Side-chain substitutions in a minibinder against L-ectoine synthase

Target, L-ectoine synthase from Enterobacterales: MEFIKNRFCHWNGEHLVVDTMARSHKMVNSMGTGEGLVSFDGFGADLIRFSKDEGMQNHTHLGHHILFVLSGTGYVIYAGEKHKIEPGVCYFVNGQIDHAIKATSDLVMLVVGNNHCAVDSQDRTTLVPYREGTPEELKV

Starting binder: SLLEEFEEYMPLFLDAFTDFLAVLPNFGEENIDPDDPDFRRAHKRVKDLFDKIVELRDAMMKAAQ

In silico complex, binder last:
Amino acid sequence: MEFIKNRFCHWNGEHLVVDTMARSHKMVNSMGTGEGLVSFDGFGADLIRFSKDEGMQNHTHLGHHILFVLSGTGYVIYAGEKHKIEPGVCYFVNGQIDHAIKATSDLVMLVVGNNHCAVDSQDRTTLVPYREGTPEELKV
Amino acid sequence: SLLEEFEEYMPLFLDAFTDFLAVLPNFGEENIDPDDPDFRRAHKRVKDLFDKIVELRDAMMKAAQ
């Protein structure tokens, strides 16, 4: 049996560094970028990256996601509630519940989900207003 | 409990996902052989576990009402 190994990141002694891939694209409705890893039969995975103070505006989408923080820090707003994220955090998003991401450092995440849309697809996100009372510093 | 069941399935999903990534020939290229038995097995496992996690989260939300 042939052993096949894929690598998309490495540890540089201080930070997890995600290797540059030629297919990096600016994401729709965000200043972040995304890199498709796999998409098959509606199930897919992407790497997504944000610079400090950027992220994903409040939105919904059809697919559900499991997200992994690989590097950096930030906040997730989910159903209007703030949650801190940091490397090693893994969380689930029901895509039809409004959610947002705000990076507080350079942030790299792995996102996995069903009903997968490419990172540059217009169908990937539907913007919705932040809920009343959301702190302005958490908005993108 | 539903929470205990969810916490048991999440590590299984993580293992299945890493195995799925390991059977891919190259990231983002359309050279996946859908008939490869290792690919089919890994894809089915990770997708089934993902669907199970969705099911558990839906049940937890209903039970909280």

All structures and binding effects described here are computed predictions rather than measurements.

1. What happens when the binder takes three substitutions: phenylalanine 17 to leucine and leucine 21 to valine in helix 1, and isoleucine 53 to valine in helix 2? Result: The mutant scores far below the start, which remains the running best. Originally, binder Phe17 rests against target Ala45, Leu110 and Val112, binder Ile53 meets target Ile66, and binder Leu21 only grazes the surface. With all three made smaller, the binder cannot be placed reliably. Lost hydrophobic packing is a likely cause, though no single substitution can be blamed.

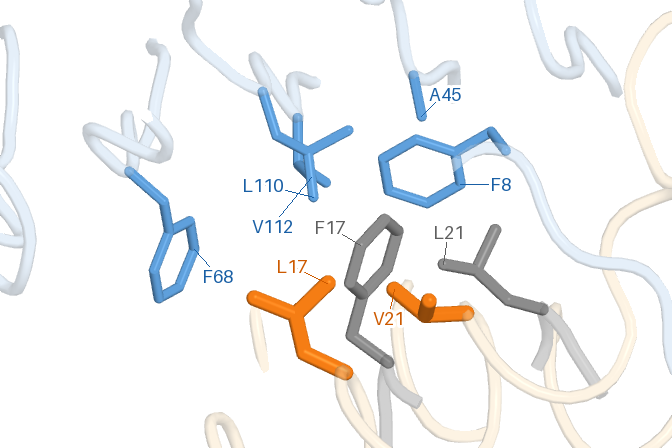
Phenylalanine 17 to leucine and leucine 21 to valine near target Phe8, Ala45, Phe68, Leu110 and Val112, with old side chains gray, new ones orange and target residues blue. Here and below, any dashes link polar atoms that lie close in one sampled model; the discussion ignores those that don't recur across predictions.

2. What does proline 34 to threonine do in the binder's loop? Result: It outperforms the start in silico and becomes the running best. Threonine lies against target Phe40, as proline did. Binder Arg40 now also reaches that ring, and binder Phe39 adds target Val38, while binder Phe20 loses target Phe43. Releasing proline's backbone constraint may let the beginning of helix 2 settle closer to the target.

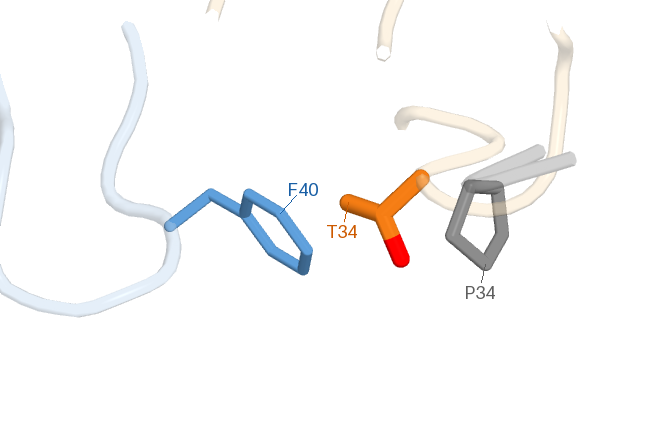
Proline 34 to threonine beside target Phe40.

3. How does the binder respond to valine 54 to isoleucine and arginine 57 to serine, both in helix 2? Result: The mutant scores about level with the running best, and neither substitution is kept. Binder Ile54 meets target His64 and Phe92 just as valine did, and binder Ser57 keeps target Phe92 while adding a hydrogen bond to target Asn94. Other contacts appear, but binder Phe17 loses target Ala45. Added contacts evidently need not improve the prediction.

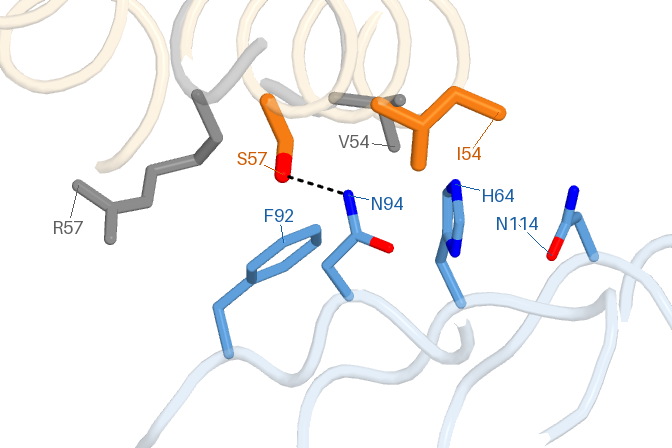
Valine 54 to isoleucine and arginine 57 to serine, with target His64, Phe92, Asn94 and Asn114.

4. What follows from phenylalanine 17 to leucine in helix 1 together with valine 54 to arginine in helix 2? Result: This is a far poorer predicted binder than the running best and is set aside. No dependable bound arrangement emerges. Binder Phe17 had covered target Ala45, Phe68, Leu110 and Val112, and binder Val54 had fitted against target His64 and Phe92. Leucine offers less nonpolar surface, and arginine brings bulk and charge, so either could contribute.

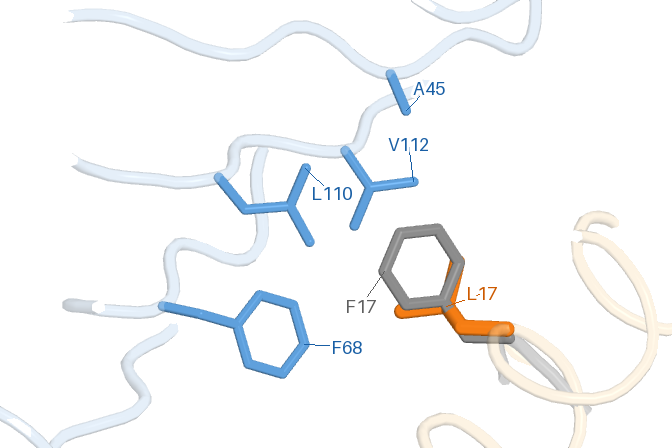
Phenylalanine 17 to leucine, overlaid on the earlier design's pose, with target Ala45, Phe68, Leu110 and Val112.

5. How does phenylalanine 27 to glycine fare in the loop? Result: The mutant scores above the running best, and Gly27 is carried forward. The old ring leaned on target Phe8 and Met21, whereas glycine only brushes target Met21 and Ala22. However, new backbone hydrogen bonds join binder Asn26 to target Met21 and binder Glu29 to target Gly36. Glycine's flexibility plausibly lets the loop align its backbone with the target's, outweighing the lost ring.

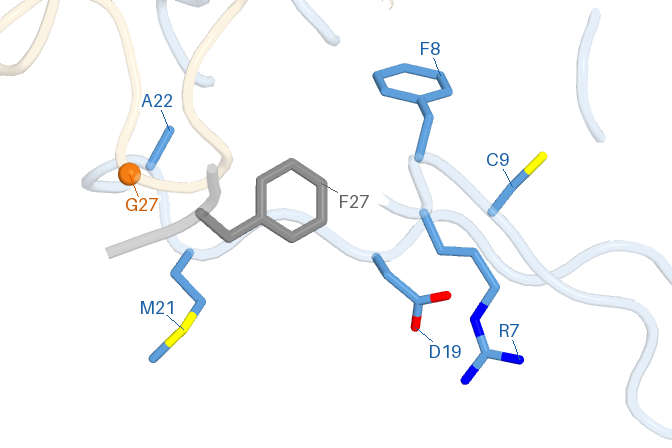
Phenylalanine 27 to glycine near target Arg7, Phe8, Met21 and Ala22.

6. What is the effect of glutamate 29 to isoleucine in the loop, with phenylalanine 50 to lysine and arginine 57 to isoleucine in helix 2? Result: The mutant underperforms the running best by a wide margin in silico and is dropped. Its position on the target is uncertain. Before, binder Phe50 nestled among target Phe43, His64, His65, Ile66, Gly113 and Asn114, where burying a lysine charge would probably be costly. The contacts of binder Glu29 along target Gly36 to Val38, and of binder Arg57 with target Phe92, may matter too.

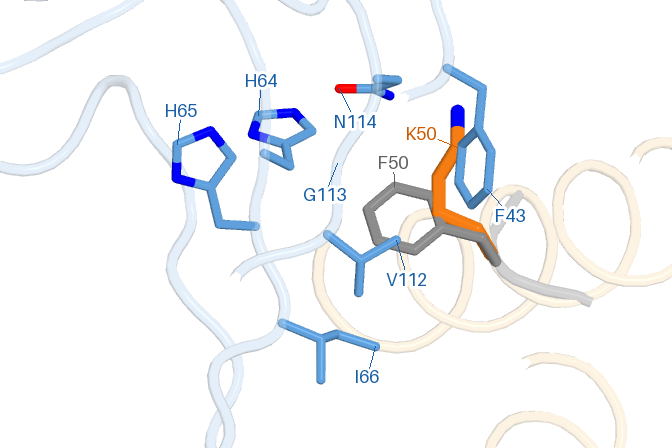
Phenylalanine 50 to lysine, overlaid on the earlier design's pose, with target Phe43, His64, Ile66 and Asn114.

7. What comes of valine 46 to isoleucine in helix 2? Result: It scores below the running best, so valine stays. Both side chains touch target Phe43, and the extra carbon finds no new partner. Elsewhere, binder Asn26 and His43 gain contacts, but binder Phe17 parts from target Ala45. The larger residue may nudge the helices out of their preferred seating.

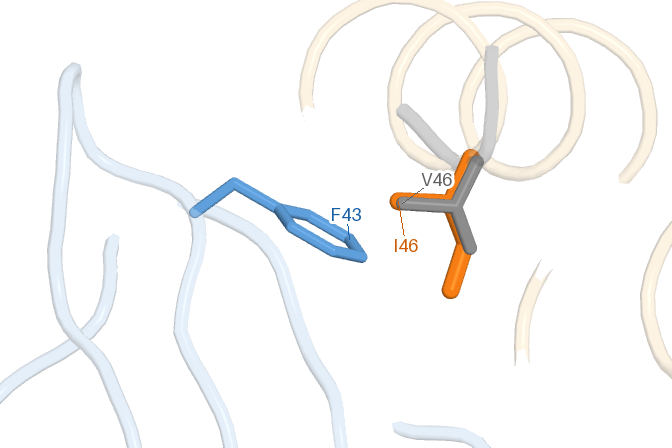
Valine 46 to isoleucine beside target Phe43.

8. How does valine 54 to leucine, farther along helix 2, compare? Result: Leucine makes a poorer predicted binder than the running best and is not kept. It meets the same target residues, His64 and Phe92, but binder Met61 loses its contact with target Ile97. The longer, differently branched side chain may prop the end of the helix away from the target.

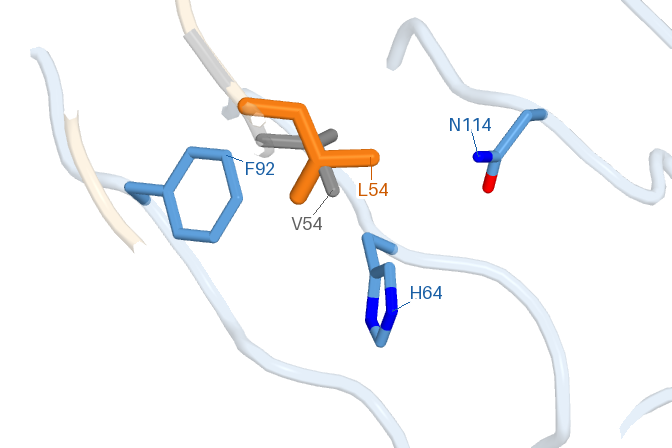
Valine 54 to leucine with target His64, Phe92 and Asn114.

9. What happens with leucine 24 to serine and isoleucine 32 to phenylalanine in the loop, plus arginine 57 to tyrosine in helix 2? Result: The mutant underperforms in silico, leaving the running best unchanged. Binder Ser24 still touches target Val38, but binder Phe32 loses the hold that isoleucine had on it. The loop also gives up backbone hydrogen bonds to target Met21 and Gly36. Binder Tyr57 keeps target Phe92, reaches target Asn94 and hydrogen-bonds to target Tyr78, apparently too little to offset the loosened loop.

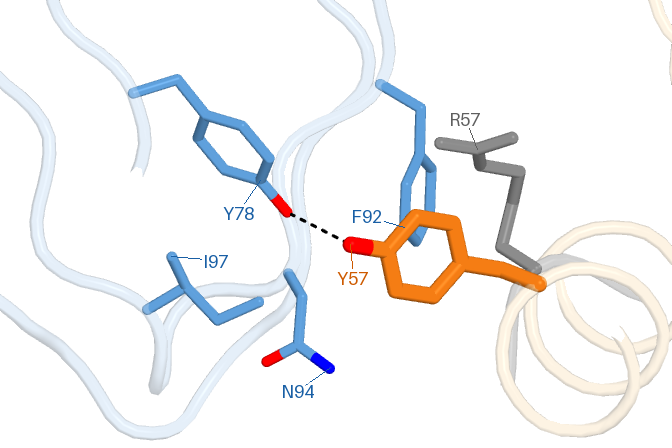
Arginine 57 to tyrosine with target Tyr78, Phe92, Asn94 and Ile97.

10. How do phenylalanine 17 to tryptophan, isoleucine 32 to tyrosine and phenylalanine 50 to valine act together across the helices and loop? Result: The mutant scores far below the running best and is discarded. The prediction offers no trustworthy complex. Valine probably underfills the site between target Phe43 and His64, while tryptophan may crowd the patch around target Leu110. Tyrosine also replaces a side chain that rested on target Val38, and these effects cannot be separated.

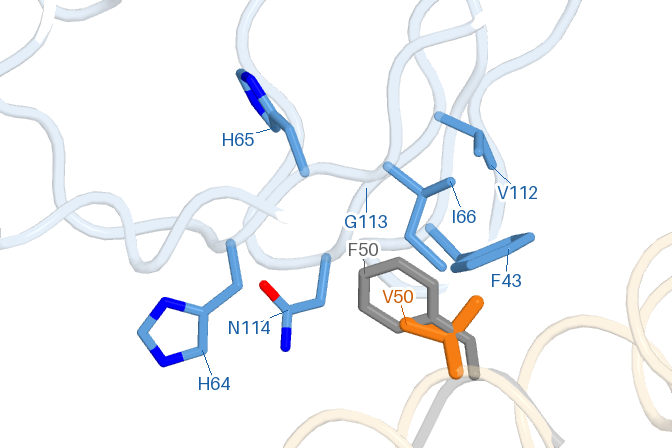
Phenylalanine 50 to valine, overlaid on the earlier design's pose, with target Phe43, His64, Ile66 and Asn114.

11. What do asparagine 26 to proline in the loop and arginine 57 to aspartate in helix 2 produce? Result: The pair gives a better predicted binder, which becomes the running best. Binder Asp57 stays against target Phe92 and hydrogen-bonds to target Asn94, and binder Phe6 also reaches target Phe92. Binder Pro26 forfeits asparagine's backbone bonds to target Thr20, Met21 and Ala22, and binder Glu29 loses those to target Gly36 and Leu37. Proline may compensate by stiffening the loop. The contacts alone do not explain the gain, since mutant 3 also bonded to target Asn94 without improving.

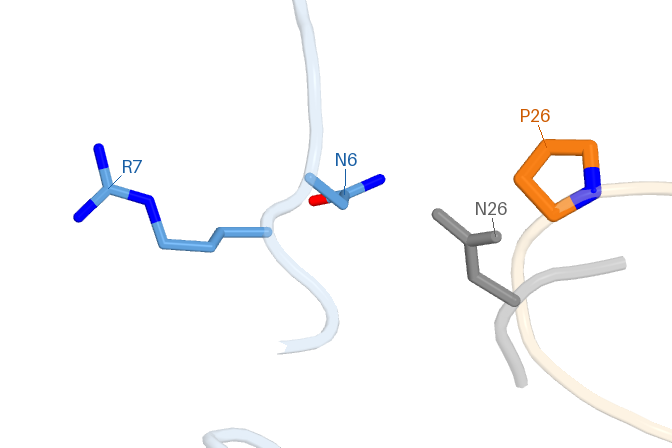
Asparagine 26 to proline near target Asn6 and Arg7.

12. What about methionine 10 to phenylalanine and phenylalanine 13 to valine in helix 1, with glutamate 29 to tyrosine in the loop? Result: This mutant scores below the running best, and nothing is retained. Binder Phe10 extends from target Ile66 to Cys90 and Tyr91, but binder Val13 keeps only target Ile66, losing target Phe68 and Val112. Binder Tyr29 lies along target Gly36 to Ser39 without glutamate's hydrogen bond to the Ser39 backbone. Extra packing at the edges seems not to repay these losses.

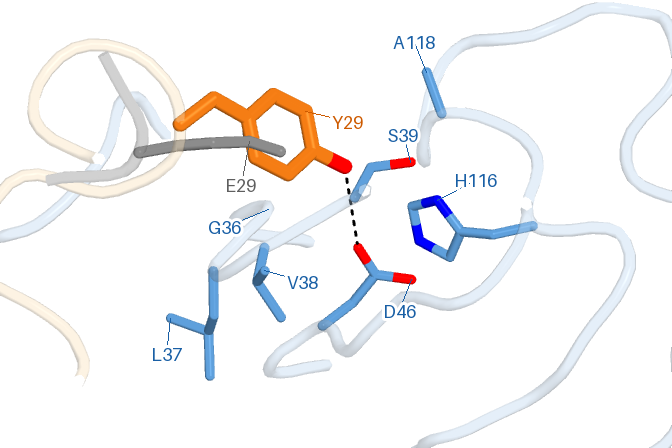
Glutamate 29 to tyrosine along target Gly36, Leu37, Val38 and Ser39.

13. How does the binder fare with phenylalanine 6 to valine in helix 1, and valine 46 to glutamate and phenylalanine 50 to tyrosine in helix 2? Result: It heavily underperforms the running best in silico and is set aside. Binder Val6 no longer reaches target Phe92, and binder Glu46 puts a charge against target Phe43. Binder Tyr50 occupies phenylalanine's site and adds hydrogen bonds to target His64 and Asn114, but bonds to the backbone of target Ser39 and Phe40 disappear elsewhere. Stripping water from the new polar groups may cost more than their interactions return.

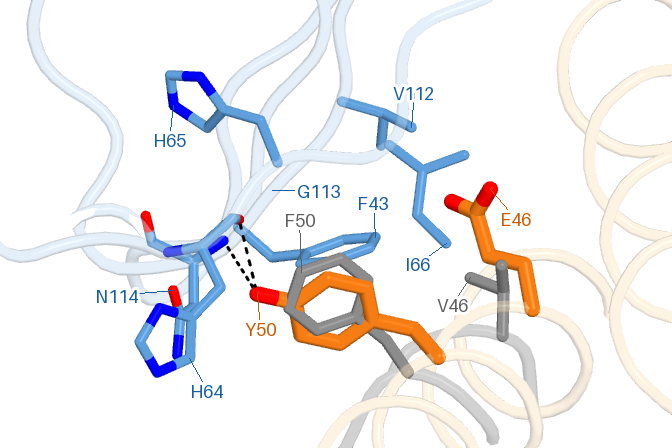
Phenylalanine 50 to tyrosine and valine 46 to glutamate, with target Phe43, His64, Ile66 and Asn114.

14. What follows from leucine 14 to serine and threonine 18 to phenylalanine in helix 1, with isoleucine 53 to leucine in helix 2? Result: The mutant outperforms the running best in silico, and all three substitutions are carried forward. Binder Thr18 had no lasting contact, whereas Phe18 lies on target Phe68 and Leu110. Binder Ser14 still touches target Phe68, while binder Leu53 only skims isoleucine's partners, target Ile66 and Phe92. Binder Glu29 regains its backbone bonds to target Gly36 and Leu37. Wider coverage of the hydrophobic strands is a plausible explanation, though the new ring is not tested alone.

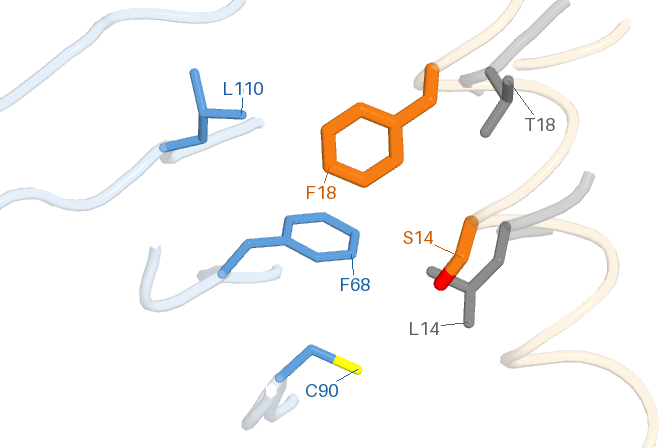
Leucine 14 to serine and threonine 18 to phenylalanine, with target Phe68, Cys90 and Leu110.

15. What is the effect of phenylalanine 17 to leucine in helix 1, with glycine 28 to threonine and glutamate 29 to tryptophan in the loop? Result: The mutant is a poorer predicted binder, so the running best stands. Binder Leu17 keeps target Phe68 and Val112 but falls short of Ala45 and Leu110. Binder Thr28 loses glycine's faint contacts, and binder Trp29 rests on target Gly36 and Leu37 without glutamate's hydrogen bonds. Thinner packing and lost backbone pairing may both contribute.

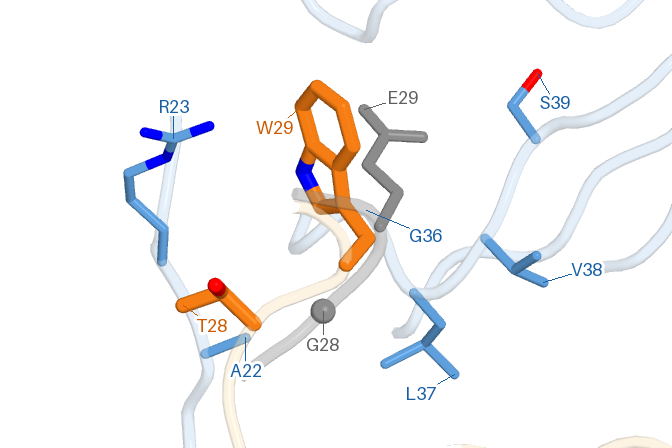
Glutamate 29 to tryptophan and glycine 28 to threonine near target Ala22, Gly36, Leu37, Val38 and Ser39.

16. What does valine 46 to phenylalanine do in helix 2? Result: It scores below the running best and is not adopted. The ring keeps target Phe43 and adds target Val112, but binder Glu29 loses its backbone hydrogen bonds to target Gly36 and Leu37. As with isoleucine in mutant 7, added bulk here appears to disturb the fit elsewhere.

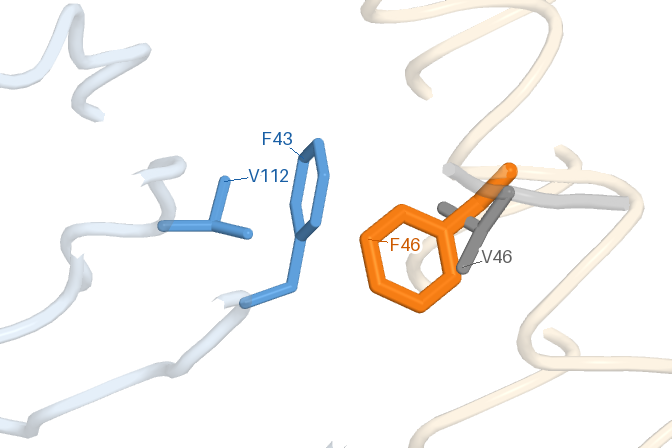
Valine 46 to phenylalanine with target Phe43 and Val112.

17. How do serine 14 to lysine in helix 1, glutamate 29 to serine in the loop and histidine 43 to phenylalanine in helix 2 combine? Result: Predicted binding is essentially unchanged, and the running best is retained. Binder Lys14 still meets target Phe68. Binder Ser29 preserves the backbone pairing with target Gly36 and Leu37 but drops the bond to target Ser39. Binder Phe43 stays on target Phe40, trading histidine's hydrogen bond there for contact with target Phe43. The gains and losses may roughly cancel.

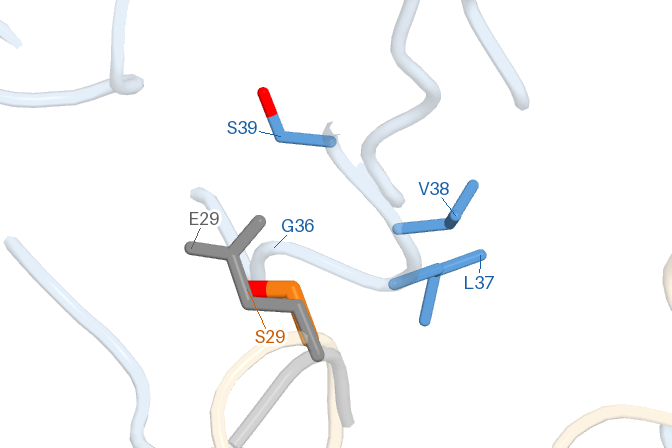
Glutamate 29 to serine along target Gly36, Leu37, Val38 and Ser39.

The overall best is mutant 14, a far better predicted binder than the start, with a confidently modelled interface. It differs from the start at Ser14, Phe18, Pro26, Gly27, Thr34, Leu53 and Asp57.

Its sequence: SLLEEFEEYMPLFSDAFFDFLAVLPPGGEENIDTDDPDFRRAHKRVKDLFDKLVELDDAMMKAAQ

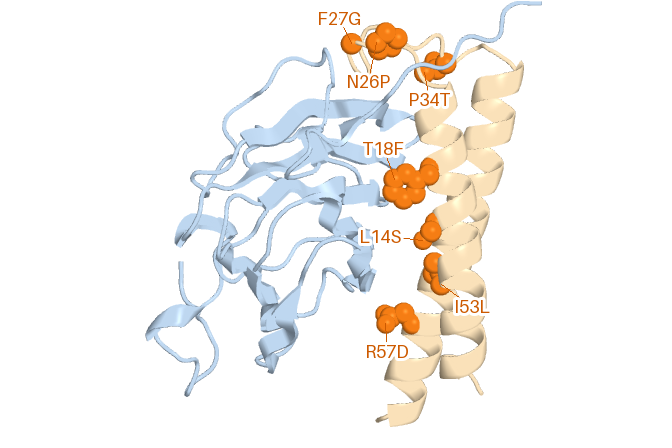
The whole final complex, with the target pale blue, the binder pale orange and side chains that differ from the start as orange spheres.

Against this target, the predictions favor an aromatic binder face laid over the hydrophobic strands. Binder Phe13, Phe17 and Phe18 together cover target Ala45, Ile66, Phe68, Leu110 and Val112, while binder Phe50 fills the site bounded by target Phe43, His64 and Asn114. Every mutant replacing binder Phe13, Phe17 or Phe50 scores lower, although each carries other substitutions too. Beside these rings, compact valine is preferred at binder positions 46 and 54.

Around that core, the predictions favor glycine at binder position 27, threonine at 34, and a loop that follows target Gly36 to Phe40. Glutamate or serine at binder position 29 is compatible with backbone pairing there. Polar residues fit at binder positions 14 and 57, where the latter can hydrogen-bond to target Asn94.

The predictions argue against shrinking the central rings, enlarging binder position 46, or placing leucine at 54. With less certainty, because the substitutions come in groups, they also disfavor charged or polar groups at binder positions 46 and 50 and bulky aromatics at 29 and 32.